User: What surface does this nanobody cover on its target, the archaeal large ribosomal subunit protein uL13?
Target: MKVYDASEMILGRLASHVAKDALLGEDVVVVNCDAAIISGTRRLLFVNQKRRREKRGYPLAGVRIHRSADRFVRRAVRGMLPWTKTRGRESFKRVMCHIGVPKEFEGKDMIKVQSAHMEKLPNSKYVTIAQLMKDLGGKE
Starting nanobody: EVQLVESGGGLVQAGGSLRLSCVASGIIDPSDAMAWYRQPPGNERDWVATILLGVTFYADSVKGRFTVSRDNAKNTLYLQMNSLEPEDTATYYCWDVDRKIWGQGTLVTVSS

Modelled complex:
């Protein structure tokens, strides 16, 4: 089992590492999902998200549930897994995501993926997943 | 039942560009995660790109060359593919991650 610390990590790069480990059979826990980051400005990301909410036609069940940071991260990983195969579906079951650090993982060694660290951004413009979820009207 | 239909594939020279479209037959929730996958001849289906609530994610092999986007008014997912290489030759599939629905695919062939 690997415990990843998502703080200051570029979500897309982190999620790729998580998906790869899960496909290899590893149980993976991602903590501090709310502190993961996405490249971009808050204004541009927020305007696009608000416009999409206002233009929704027939909403599917569970839309508000999808606004928590842990579910957002887990859904990003899910999109990277090959769902036409049992391997992909079983790999998703190995991935657990959390806001903050649950008590059972406090004091455990946590992995920070150097290649995903925010210092790798081409510029310093970013938002946290917590900030993105808050801007969408979600509760953390 | 919602169906996904890809189009825009074809034969293109290396260095060229193509834009793939994926149109849904019914209303897709704008909050659904949508993805592009590709299956090279004789290989497994590989992840290419995902768009989730306006945030985009890319496989390392296509980053900087491919752009995924979504037009909710047209109920359409796009994949803009620039600087195509022979290694990009594959059948490209549209995937609604939350509904677990695949399109039937569109073939892209990149010649040298």

Advisor: It covers a mostly helical patch, with adjoining loops, where arginines border hydrophobic side chains. All structures and binding effects here are model predictions, untested by any assay. Numbering runs sequentially along each chain, without an antibody scheme.

User: What happens to the nanobody with tyrosine in place of Ser31 and arginine in place of Leu53?

Advisor: This mutant is predicted to bind far worse. Originally, Ser31 in CDR1 has a backbone hydrogen bond with target Arg75, and Leu53 in CDR2 rests against target Phe72. The mutant cannot be placed reliably, and either mutation could be responsible.

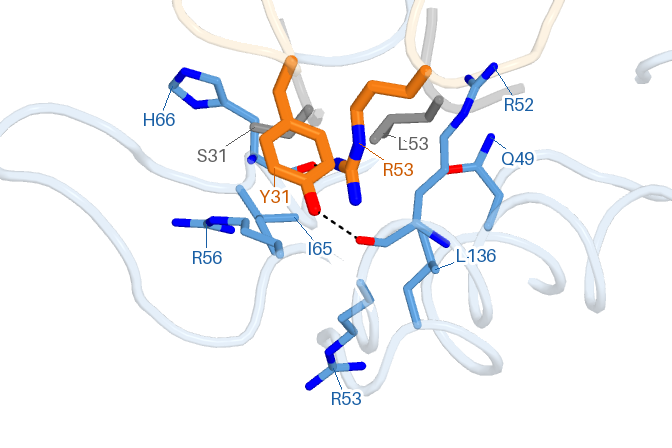
Tyr31 and Arg53 near target Gln49, Arg52 and Ile65, with old side chains gray, new ones orange and target residues blue. In every panel, a dashed line is a polar contact in that particular model; the text goes by what most predictions agree on, which may be fewer bonds.

User: And aspartate in place of Ala33?

Advisor: It scores far below the starting design in silico. Ala33 in CDR1 only grazes target Arg75. An acid might seem a natural partner, but no dependable binding arrangement emerges, perhaps because a charge is costly to bury there.

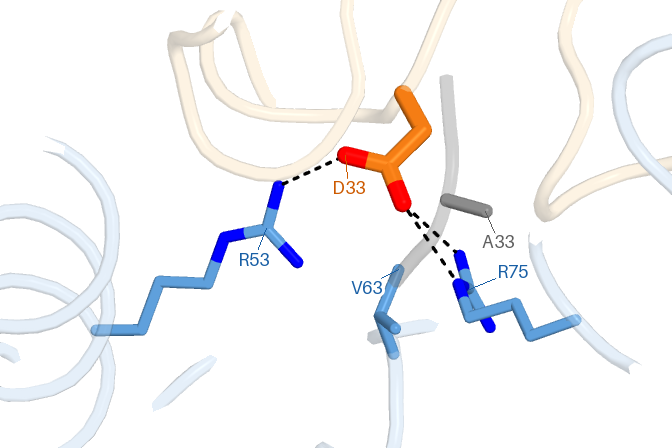
Aspartate at 33 with target Val63 and Arg75.

User: What about threonine in place of Leu53, with isoleucine in place of Arg99?

Advisor: The model finds binding much less likely and settles on no clear placement. Arg99 in CDR3 has no lasting target contact, so shortening the side chain against target Phe72 is a plausible cause, though unproven.

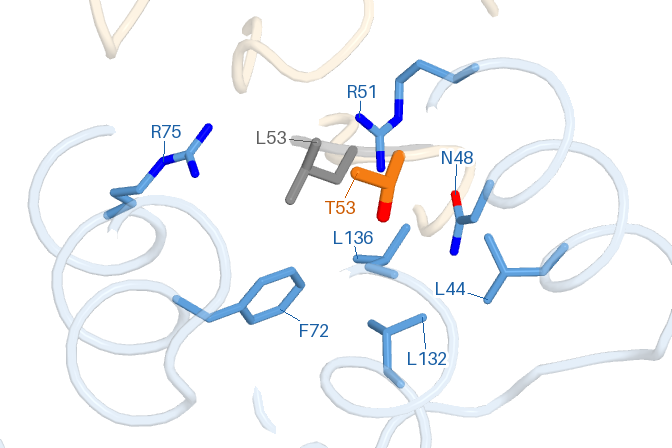
Threonine at 53 near target Phe72, Arg75 and Leu136.

User: Tryptophan in place of Pro30, and arginine in place of Ser31?

Advisor: Predicted binding is about unchanged. In CDR1, Trp30 trades a backbone hydrogen bond with target Arg52 for contact with Gln49 and Leu136, while Arg31 keeps the bond to target Arg75 and reaches Ile65. The nanobody repositions, and its Asp98 loses a salt bridge to target Arg78. Gains and losses may cancel, and the starting sequence remains the working design.

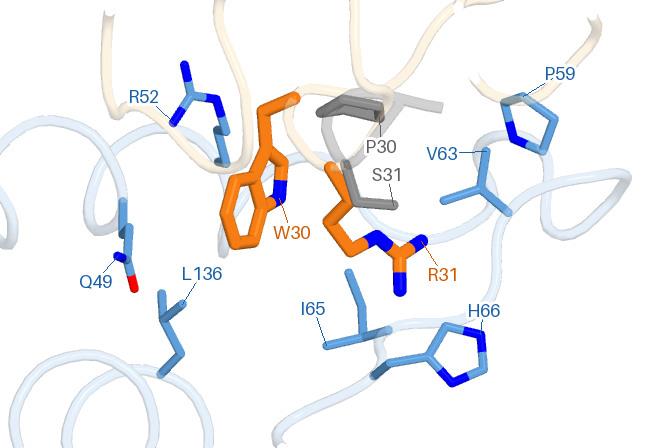
Trp30 and Arg31 near target Gln49, Arg52, Ile65 and Leu136.

User: How about leucine in place of Ile28, plus aspartate in place of Lys100?

Advisor: This mutant is predicted to bind better and becomes the working design. Lys100 in CDR3 lies against target Trp83, with its positive charge close to Arg78. Asp100 instead forms a salt bridge with target Arg89, and the nanobody's Trp95 gains contact with target Gly79. Exchanging repulsion for attraction probably helps, although Leu28, with no steady target contact, could also contribute.

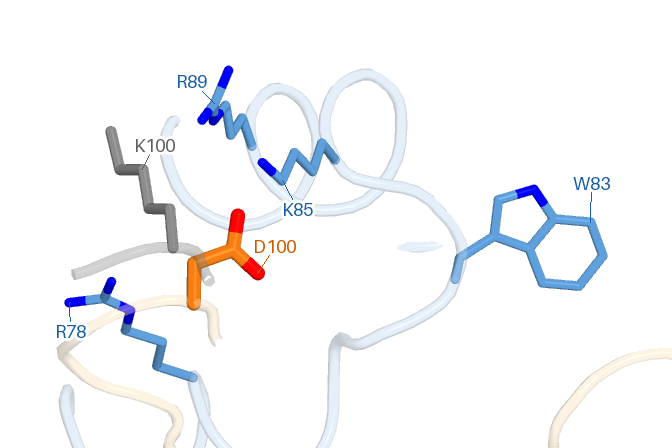
Aspartate at 100 with target Arg78, Trp83, Lys85 and Arg89.

User: Valine in place of Ala33, and proline in place of Thr56?

Advisor: The pair underperforms the working design in silico. Val33 presses against target Arg75, but the nanobody moves and its Trp95 loses touch with target Gly79. Position 56 in CDR2 stays off the target. Crowding at 33 or a backbone constrained by proline could be the cause.

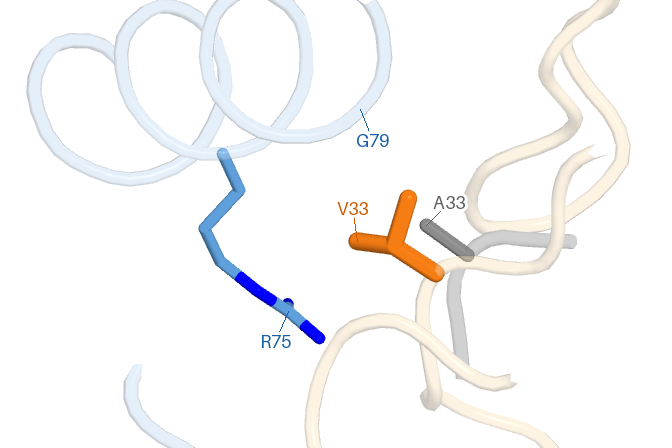
Valine at 33 with target Arg75 and Gly79.

User: What does tyrosine in place of Ser31 do alone?

Advisor: It is predicted to destabilize the complex greatly. Tyr31 keeps the backbone bond to target Arg75, adds hydrogen bonds to Arg52 and Arg67, and touches Ile65. However, the nanobody shifts: its Tyr37 leaves target Pro82, and its Leu52 leaves target Ala76. Fitting the rigid ring seems to cost more than it gains.

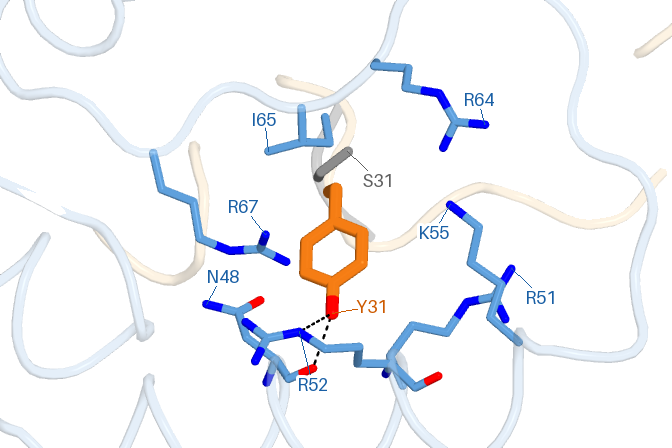
Tyrosine at 31 near target Arg52, Ile65 and Arg67.

User: Isoleucine in place of Leu52, with methionine in place of Leu53?

Advisor: Modelled binding is much worse. These CDR2 positions keep their target partners, Phe72, Arg75 and Ala76 for 52 and Phe72 and Leu136 for 53, though the nanobody sits differently. The contacts don't explain the drop; side-chain shape may matter.

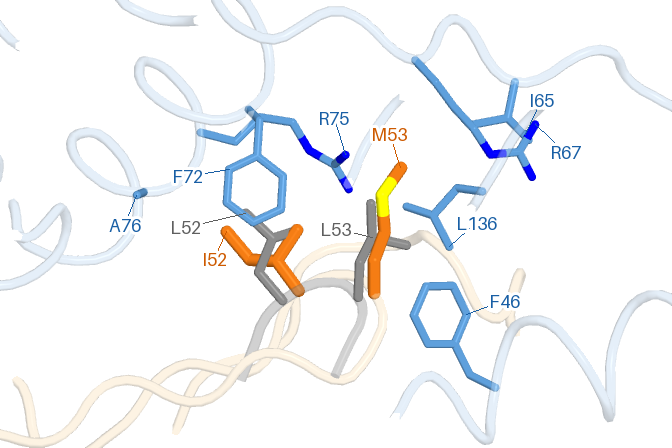
Ile52 and Met53 with target Phe72, Arg75, Ala76 and Leu136.

User: And lysine in place of Arg99?

Advisor: It outperforms the working design in silico and is carried forward. Neither side chain holds a steady target contact, and both are positive. The nanobody's framework Trp102 gains contact with target Thr84, but that also happens in the Tyr31 mutant, so the reason is unclear.

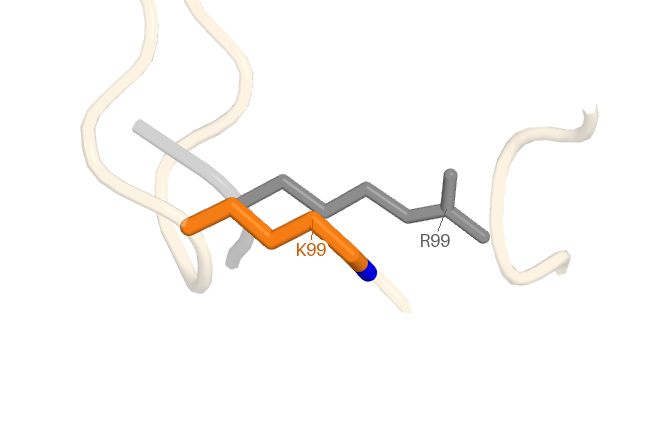
Lysine at 99, with no target residue close enough to draw.

User: Leucine in place of Lys99, and glutamine in place of Asp100?

Advisor: Together they score far below the working design in silico. Gln100 still touches target Trp83 but loses the salt bridge to Arg89, and the nanobody's Trp95 parts from target Gly79. That fits a role for negative charge at 100, though Leu99, still off the target, may share the blame.

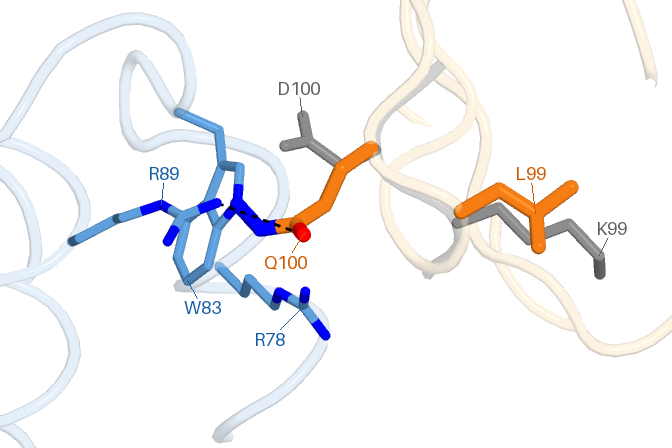
Leu99 and Gln100 near target Arg78, Trp83 and Arg89.

User: What about serine in place of Leu52?

Advisor: The model rates this mutant far less likely to bind and cannot position it with confidence. Leu52 nestles against target Phe72, Arg75 and Ala76, and a small polar serine probably leaves that surface poorly covered.

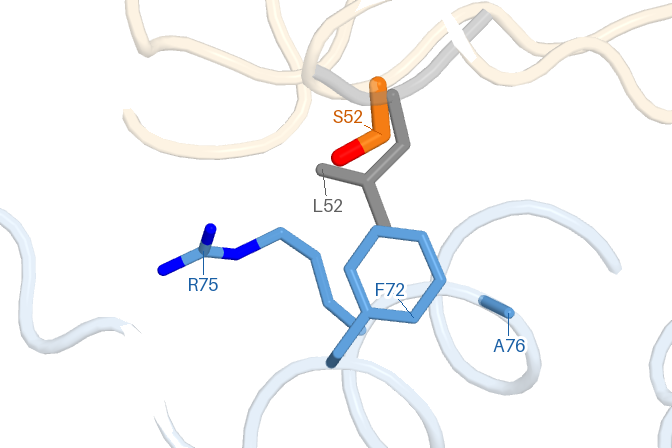
Serine at 52 with target Phe72, Arg75 and Ala76.

User: Phenylalanine in place of Trp95?

Advisor: Predicted binding falls sharply. Trp95 in CDR3 spans target Gly79, Leu81 and Trp83, whereas the smaller ring reaches only Trp83. A new hydrogen bond from the nanobody's Trp47 to the target's Gly79 backbone apparently cannot compensate.

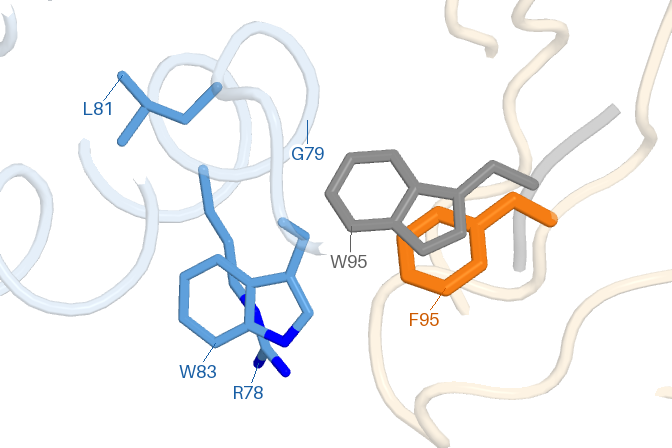
Phenylalanine at 95 with target Gly79, Leu81 and Trp83.

User: And valine in place of Trp95?

Advisor: It too is predicted to bind far worse. Valine keeps none of tryptophan's contacts, although the same Trp47 bond appears. Both substitutions suggest that this site needs the breadth of the indole ring.

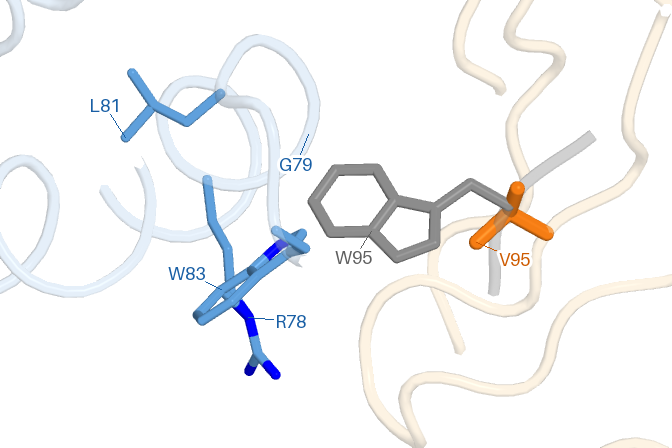
Valine at 95 with target Gly79, Leu81 and Trp83.

User: Aspartate in place of Leu53, with glutamate in place of Asp100?

Advisor: This mutant underperforms by a wide margin in silico. Asp53 forms a salt bridge with target Arg75 but gives up leucine's contacts with Ile65, Phe72 and Leu136. Glu100 pairs with target Arg78 as well as Arg89, but leaves Trp83. The added salt bridges may not repay the lost hydrophobic contact, though neither mutation is isolated.

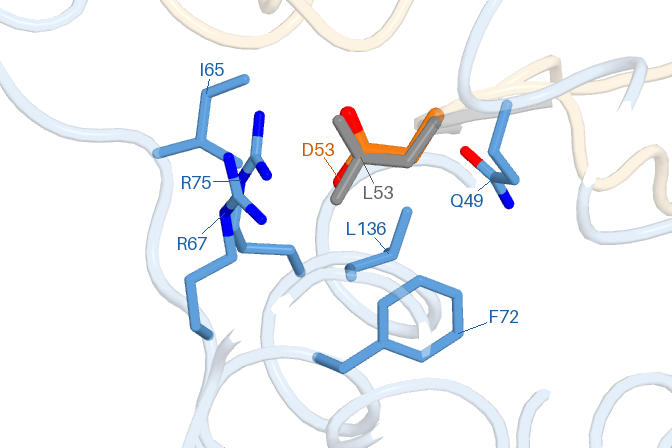
Aspartate at 53 near target Ile65, Phe72, Arg75 and Leu136.

User: Glutamine in place of both Pro30 and Leu53?

Advisor: A large destabilization of the complex is predicted. Pro30 now leans on target Arg56, whereas Gln30 merely brushes Tyr58. Gln53 keeps target Phe72 and gains a backbone bond with Gln49, but loses Ile65 and Leu136. The nanobody's Ser31 also loses its bond to target Arg75. Either polar replacement could be loosening the fit.

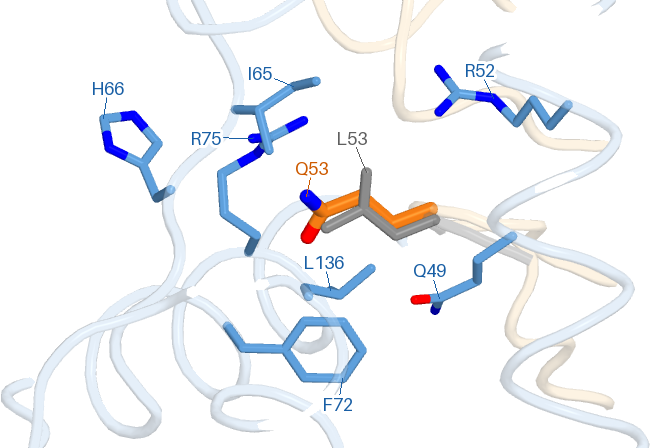
Glutamine at 53 near target Gln49, Ile65, Phe72 and Leu136.

User: Leucine in place of Pro30, and tyrosine in place of Phe57?

Advisor: Binding is far less likely by the model, which finds no trustworthy placement. Phe57 in CDR2 sits among target Leu11, Gly12, Phe72, Ala76 and Met80, a nonpolar pocket that may not accept a hydroxyl. Losing proline's rigidity could matter too.

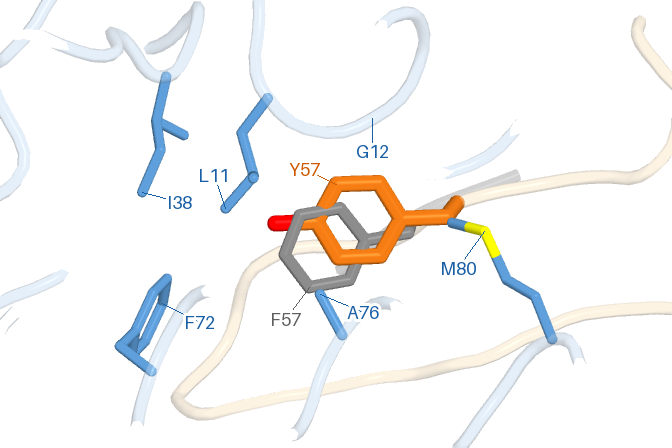
Tyrosine at 57 with target Leu11, Gly12, Phe72, Ala76 and Met80.

User: Which design comes out best overall?

Advisor: The one carrying Leu28, Lys99 and Asp100. It is predicted to bind far better than the start, with moderate confidence in the interface.
Final nanobody: EVQLVESGGGLVQAGGSLRLSCVASGILDPSDAMAWYRQPPGNERDWVATILLGVTFYADSVKGRFTVSRDNAKNTLYLQMNSLEPEDTATYYCWDVDKDIWGQGTLVTVSS

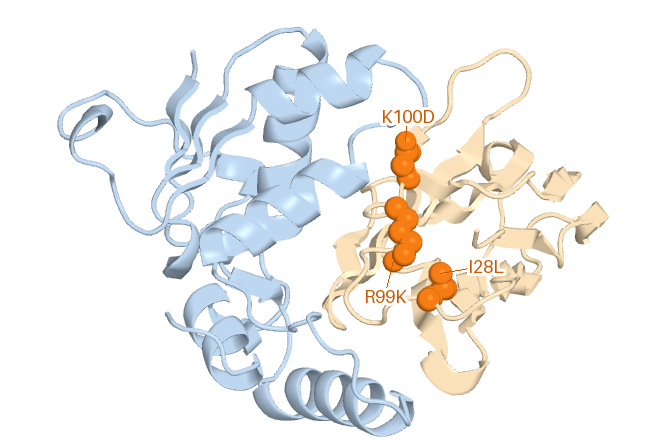
The final complex, with the target pale blue, the nanobody pale orange and the changed side chains as orange spheres.

User: What does this target want from a binder?

Advisor: The predictions favor a hydrophobic CDR2, with Leu52, Leu53, Val55 and Phe57 gathered around target Phe72, and tryptophan at 95 across target Gly79, Leu81 and Trp83. They also favor acids in CDR3: Asp98 facing target Arg75 and Arg78, and Asp100 facing target Arg89. Framework Tyr37 and Trp47, never mutated here, add backbone hydrogen bonds and contact with target Met80, respectively. Lysine is preferred to arginine at 99, for unclear reasons.

The model disfavors serine at 52, smaller side chains at 95, tyrosine at 31 and aspartate at 33. Every mutant replacing Leu53 also fares much worse in silico, though always alongside another mutation. Above all, the predictions argue against trading close hydrophobic fit for extra polar contacts.